Q: The target is the cold shock protein CspA from Pseudomonadota, with this sequence: METGTVKFFNAQKGFGFITPDAGGKDLFVHISQVRGGAPLQDNQRVQYQSQQGKKGPEAANVSPV

The starting antibody Fv, numbered sequentially along its heavy (H:) and light (L:) chains, is: VH: QVQLQESGPGLVKPSQTLSLTCSFSGFSLTDDDASVGWIRQPSGKGLEWLAHIDSEDEKYYNPSLKSRLTISKDTSKNQVSLKITSVTAADTAVYFCARGDEYTNEFASWGQGTLVTVSS VL: DIQMTQSTSSLSASVGDRVTITCRASQSVGQMLNWYQQKPGKAVKLLIYWTSNLESGVPSRFSGSGSGTDYTLTISSLQQEDFATYFCQQGLSEPLTFGQGTKLEIK

A model of the two together, with the target as the first chain:
Amino acid sequence: METGTVKFFNAQKGFGFITPDAGGKDLFVHISQVRGGAPLQDNQRVQYQSQQGKKGPEAANVSPV
Amino acid sequence: QVQLQESGPGLVKPSQTLSLTCSFSGFSLTDDDASVGWIRQPSGKGLEWLAHIDSEDEKYYNPSLKSRLTISKDTSKNQVSLKITSVTAADTAVYFCARGDEYTNEFASWGQGTLVTVSS
Amino acid sequence: DIQMTQSTSSLSASVGDRVTITCRASQSVGQMLNWYQQKPGKAVKLLIYWTSNLESGVPSRFSGSGSGTDYTLTISSLQQEDFATYFCQQGLSEPLTFGQGTKLEIK
């Protein structure tokens, strides 16, 4: 389990970015990976699993902490 | 390795239709979260986005060119085409195609560009 | 439509200088701000995506920052190969738009 902060979330298009607490590049997150299906909010604290997606590292199973 | 290359006519007369083809490799417009876009640059000027097409065959056009643009893809050949009707001298530019991200729209890989001159 | 403005059209600097190039959007672009480098006779190169993420193969002397409408590209120690034109671009909404470019010239 990893933790980070939502950098930006576009509720209309259903995606955003998470800045990992551990450092490194921001992770893409699609709303389908957000538990409960609700849009994330900017600066929201989240927990997630890193995975490899088509565009590189992505966040999966994202939920508030 | 992603590569893109533009091909076009070089010289086009006013009022004719400009046809451009982007041939690419190293990605697919069927299985990837990708788009192919066209961007042009008149001599000594900035970059102007013209159109892009994504893996879902959704097409996006710059409204400043209105209905003059047609973008299409041939996924079996890894090609994207752009047509610009009724060209004028204002359409003289270097034309680039580029691979974009379907969601976030950064263009990570560009062709070298092809010069198109509209002249009588 | 979202207009992107680079208020400085050209900038002179010396090798080793710290250089900052600015970009302003007419409305918030939600961190969907990218930076490109263009050299004559070369393909356009993506440097920075999503405001601050360095594209693979880009030297670490390049960095990006900003939020809302105000964004910057910084080169921490200018090298000879960095003399080029730099464009910002918003990816939030179509029509996708670029700044007019900032040409970085050798002093």

A: All structures and effects on binding discussed here are computed predictions, not measurements.

Q: The first step is L:Met32 to Leu, in CDR-L1. How does it fare?

A: It is predicted to be beneficial, and the variant becomes the current lead. Both side chains rest against Phe8, Phe15 and Phe17, an aromatic patch on the target's strands. Leucine is just as suitably greasy but less flexible, so it may settle there more readily. The pose also shifts: H:Tyr103 gains contact with target Lys13 and a hydrogen bond to target His30, and H:Glu106 forms a salt bridge with target Lys55. Meanwhile, L:Trp50 and L:Ser52 lose their hydrogen bonds to target Lys7. The benefit could come from this wider rearrangement.

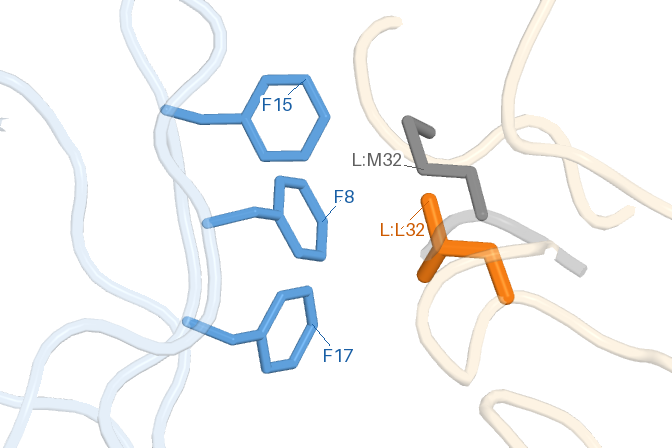
L:Met32 to Leu, with the old side chain in gray, the new one in orange, and target Phe8, Phe15 and Phe17 in blue. In every panel, a dashed line is a polar contact in that particular model; the text counts only contacts that most of the models share.

Q: What about L:Leu32 to Asp at the same position?

A: Predicted binding is far weaker than for the current lead, so leucine stays. Leucine lies against the target's phenylalanines, whereas the aspartate variant cannot be placed reliably on the target. A likely reason is that a carboxylate would have to shed water against a surface offering it no charged partner.

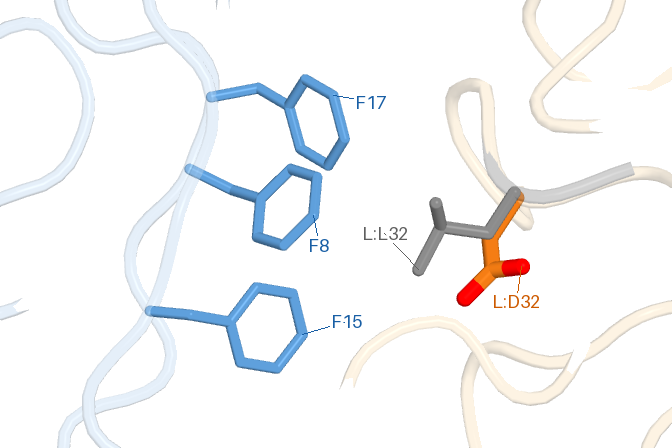
L:Leu32 to Asp, overlaid on the earlier pose, with target Phe8, Phe15 and Phe17.

Q: In CDR-H3, what does H:Tyr103 to Val do?

A: It is expected to reduce affinity sharply and is set aside. Tyrosine contacts target Lys13, Phe15, Phe28 and His30, and hydrogen bonds to that histidine. Valine only grazes Lys13 and Phe15, and neighboring H:Thr104 loses touch with target Phe15 and Phe17. Being hydrophobic seems insufficient here without the reach of the ring.

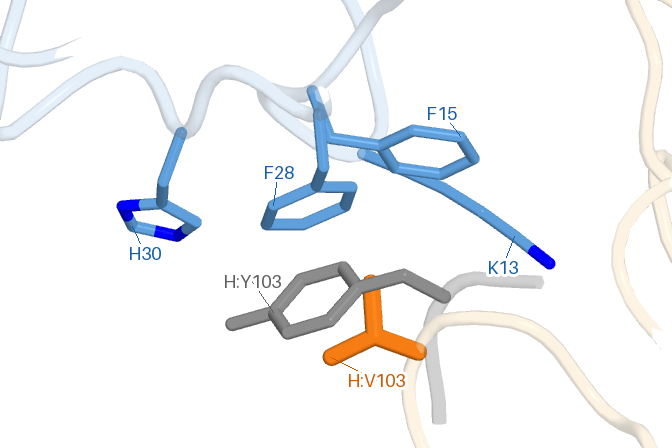
H:Tyr103 to Val, with target Lys13, Phe15, Phe28 and His30.

Q: And the framework mutation L:Tyr49 to Asn?

A: That scores far below the current lead, which keeps its tyrosine. The ring lies along Lys55, in a target loop, and the residue hydrogen bonds to that lysine's backbone. Asparagine makes no lasting contact, and the salt bridge from H:Glu106 to the same lysine disappears. The tyrosine may help hold this loop in position for other partners.

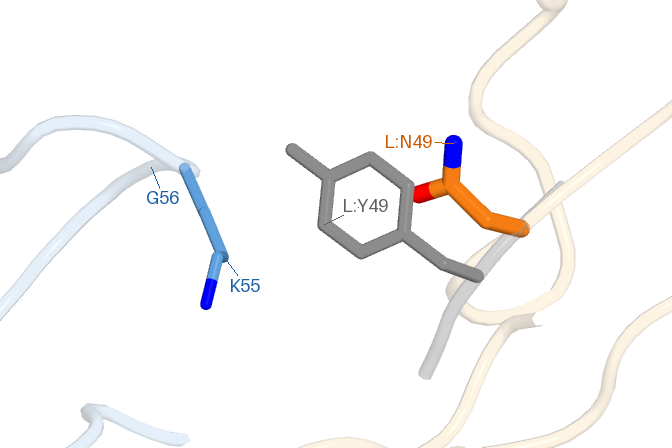
L:Tyr49 to Asn, with target Lys55 and Gly56.

Q: How does H:Asp101 to Asn, in CDR-H3, compare?

A: It is predicted to be strongly deleterious and is not kept. Aspartate forms a salt bridge with target Lys55, while the asparagine variant yields no dependable model of the complex. Because asparagine is nearly the same size and shape, the negative charge is probably what matters.

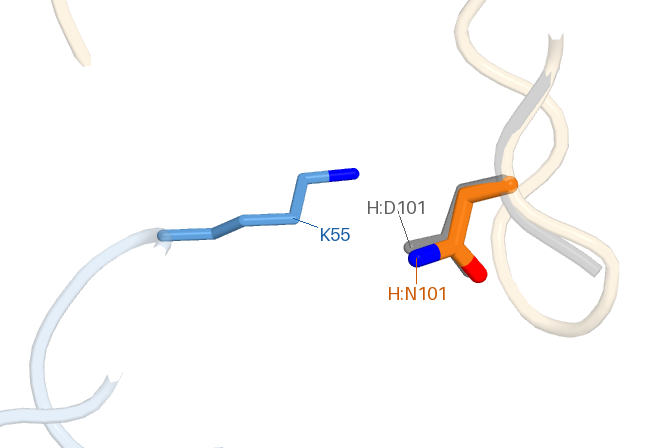
H:Asp101 to Asn, overlaid on the earlier pose, with target Lys55.

Q: The next step is H:Tyr60 to Gly, in CDR-H2. What happens?

A: Predicted binding is weaker, so the current lead stands. Tyrosine only brushes target Lys13, and glycine has no persistent contact. However, that lysine also loses its contact with H:Tyr103 and its salt bridge with L:Glu94, which suggests that H:Tyr60 supports the arrangement around it.

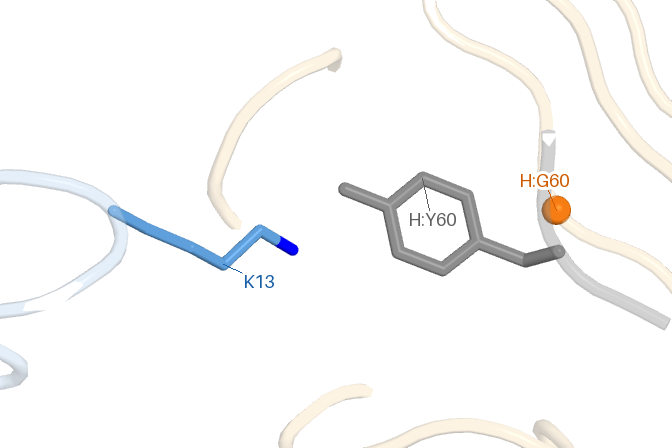
H:Tyr60 to Gly, with target Lys13.

Q: What comes of L:Trp50 to Tyr, in CDR-L2?

A: The mutation is predicted to be neutral, and tryptophan is retained. Tryptophan meets target Phe17, Phe28 and Lys55. Tyrosine keeps Phe17 and trades the others for contact and a hydrogen bond with target Asp26. Some packing elsewhere lapses, including that of L:Leu32 against target Phe17. The new polar interaction may roughly offset these losses.

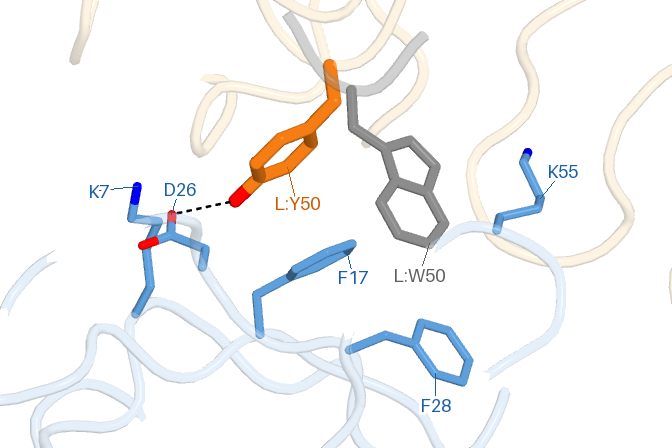
L:Trp50 to Tyr, with target Lys7, Phe17, Asp26, Phe28 and Lys55.

Q: What is the effect of H:Thr104 to Phe, in CDR-H3?

A: A large drop in affinity is expected, so threonine remains. It nestles against target Phe15, Phe17 and Phe28, but with phenylalanine the binding geometry becomes uncertain. Although another ring would suit the patch chemically, there is probably too little room for it.

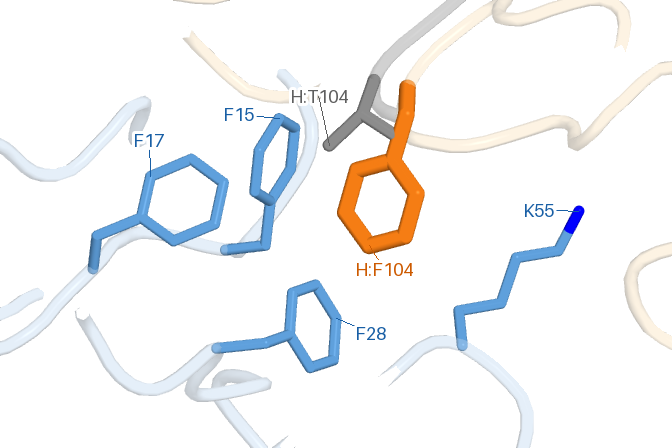
H:Thr104 to Phe, with target Phe15, Phe17, Phe28 and Lys55.

Q: And L:Gln31 to Ile, in CDR-L1?

A: This is expected to enhance affinity, and it joins L:Leu32 in the current lead. Glutamine leans on target Lys7, whereas isoleucine sits against target Phe17 and Asp26. L:Asn53 loses a hydrogen bond to target Lys25, and L:Leu92 loses contact with target Phe8. Extra nonpolar cover for Phe17 plausibly outweighs those costs.

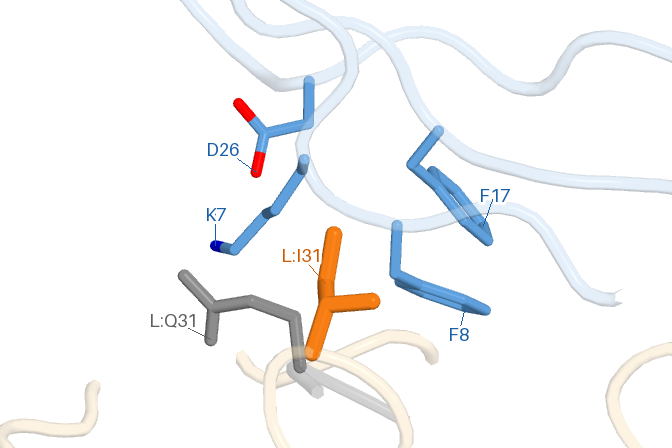
L:Gln31 to Ile, with target Lys7, Phe8, Phe17 and Asp26.

Q: Back in CDR-H3, how does H:Asp101 to Ala fare?

A: It scores far below the current lead and is dropped. Alanine gives up the salt bridge to target Lys55 and finds no stable partner. The pose shifts, with H:Glu56 and H:Glu102 now pairing with that lysine, while H:Tyr103 loses target His30 and H:Thr104 loses target Phe28. Together with the asparagine result, this suggests that the charge is needed at this particular position.

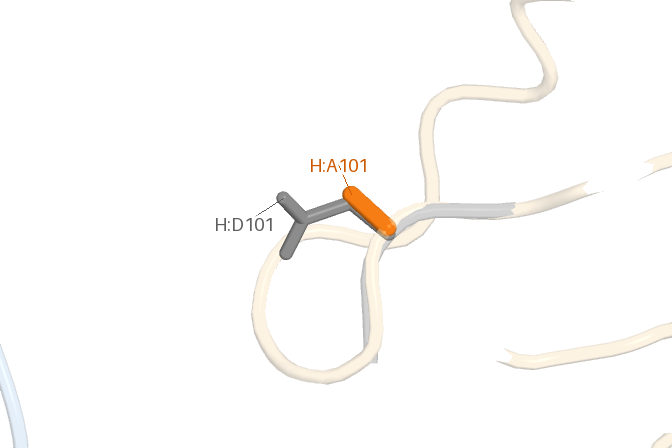
H:Asp101 to Ala, with the earlier binder overlaid on the new pose and no target residue near enough to draw.

Q: Next door, what does H:Glu102 to Arg do?

A: Predicted binding is stronger, and arginine is carried into the current lead. Glutamate has no consistent contact with the target, and arginine merely skims target Lys13, which is also positive. The contacts do not explain the gain.

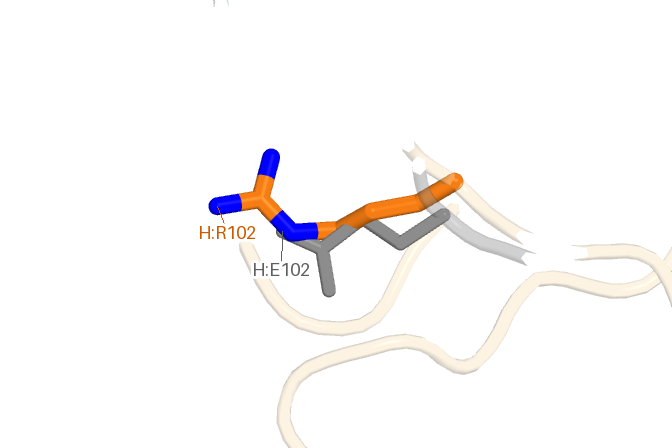
H:Glu102 to Arg, with no target residue near enough to draw.

Q: What about L:Ser52 to Asp, in CDR-L2?

A: It scores about level with the current lead, so serine stays. Either residue makes a backbone hydrogen bond with target Lys25, which may be why changing the side chain matters little.

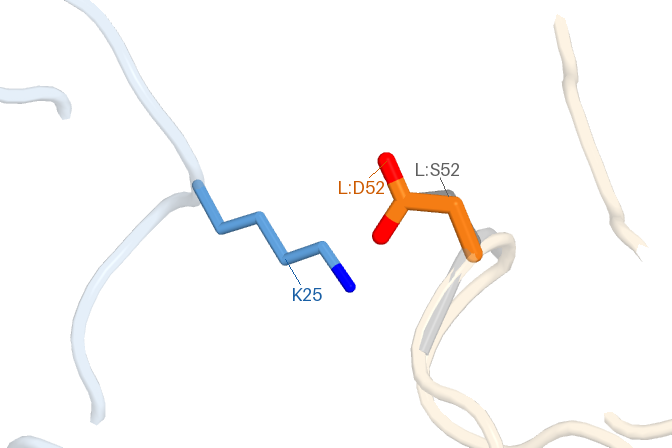
L:Ser52 to Asp, with target Lys25.

Q: In the same loop, how does L:Asn53 to Trp compare?

A: This step is predicted to be neutral and is not adopted. Asparagine has only a glancing contact with target Lys25, while tryptophan spreads across target Lys25, Gly56 and Pro57. Covering more of this surface apparently brings no net benefit.

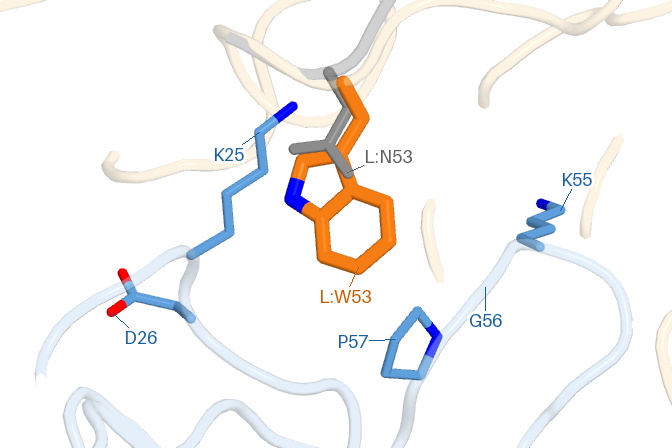
L:Asn53 to Trp, with target Lys25, Asp26, Lys55, Gly56 and Pro57.

Q: What happens with H:Tyr103 to Thr, in CDR-H3?

A: Predicted binding is much weaker, and tyrosine is kept. Threonine reaches only target Phe15, losing Lys13, Phe28 and His30 along with the hydrogen bond. L:Leu32 picks up contact with target Phe15, evidently without compensating. Polar threonine and nonpolar valine both fall short, pointing to the missing ring as the shared problem.

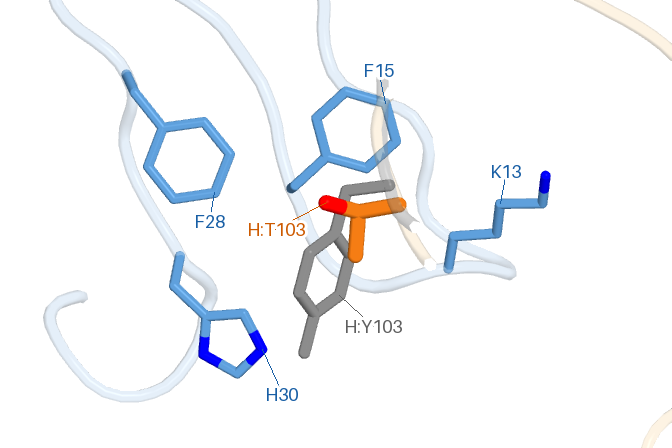
H:Tyr103 to Thr, with target Lys13, Phe15, Phe28 and His30.

Q: And L:Tyr49 to Ala, in the framework?

A: It is predicted to be deleterious, leaving the current lead unchanged. Alanine loses both the packing against target Lys55 and the hydrogen bond to its backbone. H:Asp101 gains packing with that lysine, but the positive H:Arg99 now lies close to it too, and L:Ser52 loses its bond to target Lys25. As with asparagine, a smaller side chain seems unable to brace the lysine.

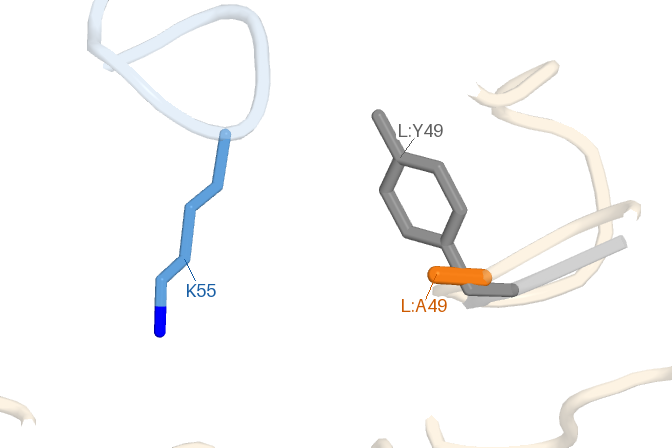
L:Tyr49 to Ala, with target Lys55.

Q: Which design ranks highest overall?

A: The one combining L:Met32 to Leu, L:Gln31 to Ile and H:Glu102 to Arg. Its predicted binding is far stronger than that of the starting design, and its interface is modeled with confidence. Its sequence is: VH: QVQLQESGPGLVKPSQTLSLTCSFSGFSLTDDDASVGWIRQPSGKGLEWLAHIDSEDEKYYNPSLKSRLTISKDTSKNQVSLKITSVTAADTAVYFCARGDRYTNEFASWGQGTLVTVSS VL: DIQMTQSTSSLSASVGDRVTITCRASQSVGILLNWYQQKPGKAVKLLIYWTSNLESGVPSRFSGSGSGTDYTLTISSLQQEDFATYFCQQGLSEPLTFGQGTKLEIK

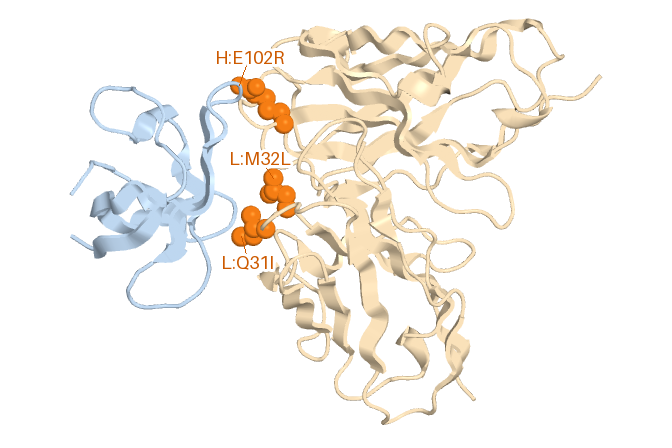
The whole final complex, with the target in pale blue, the binder in pale orange, and side chains that differ from the start as orange spheres.

Q: What does this target want from a binder?

A: The predictions favor closely fitted cover for the target's Phe15, Phe17 and Phe28. That means a long aromatic side chain at H:Tyr103, which also hydrogen bonds to target His30, a compact one at H:Thr104, and branched nonpolar ones at L:Ile31 and L:Leu32. L:Trp50 adds another ring, with tyrosine serving about as well.

Around that patch, they favor acidic partners for the target's loop lysines: H:Asp101 and H:Glu106 for Lys55, H:Asp33 for Lys54, and L:Glu94 for Lys13, though only H:Asp101 is probed by mutation. They also favor keeping L:Tyr49 against target Lys55 and H:Tyr60 near target Lys13, and they prefer H:Arg102 to glutamate for reasons that remain unclear.

The changes they argue against are placing an acid at L:Leu32, neutralizing H:Asp101, putting a bulky ring at H:Thr104, and shrinking H:Tyr103, L:Tyr49 or H:Tyr60.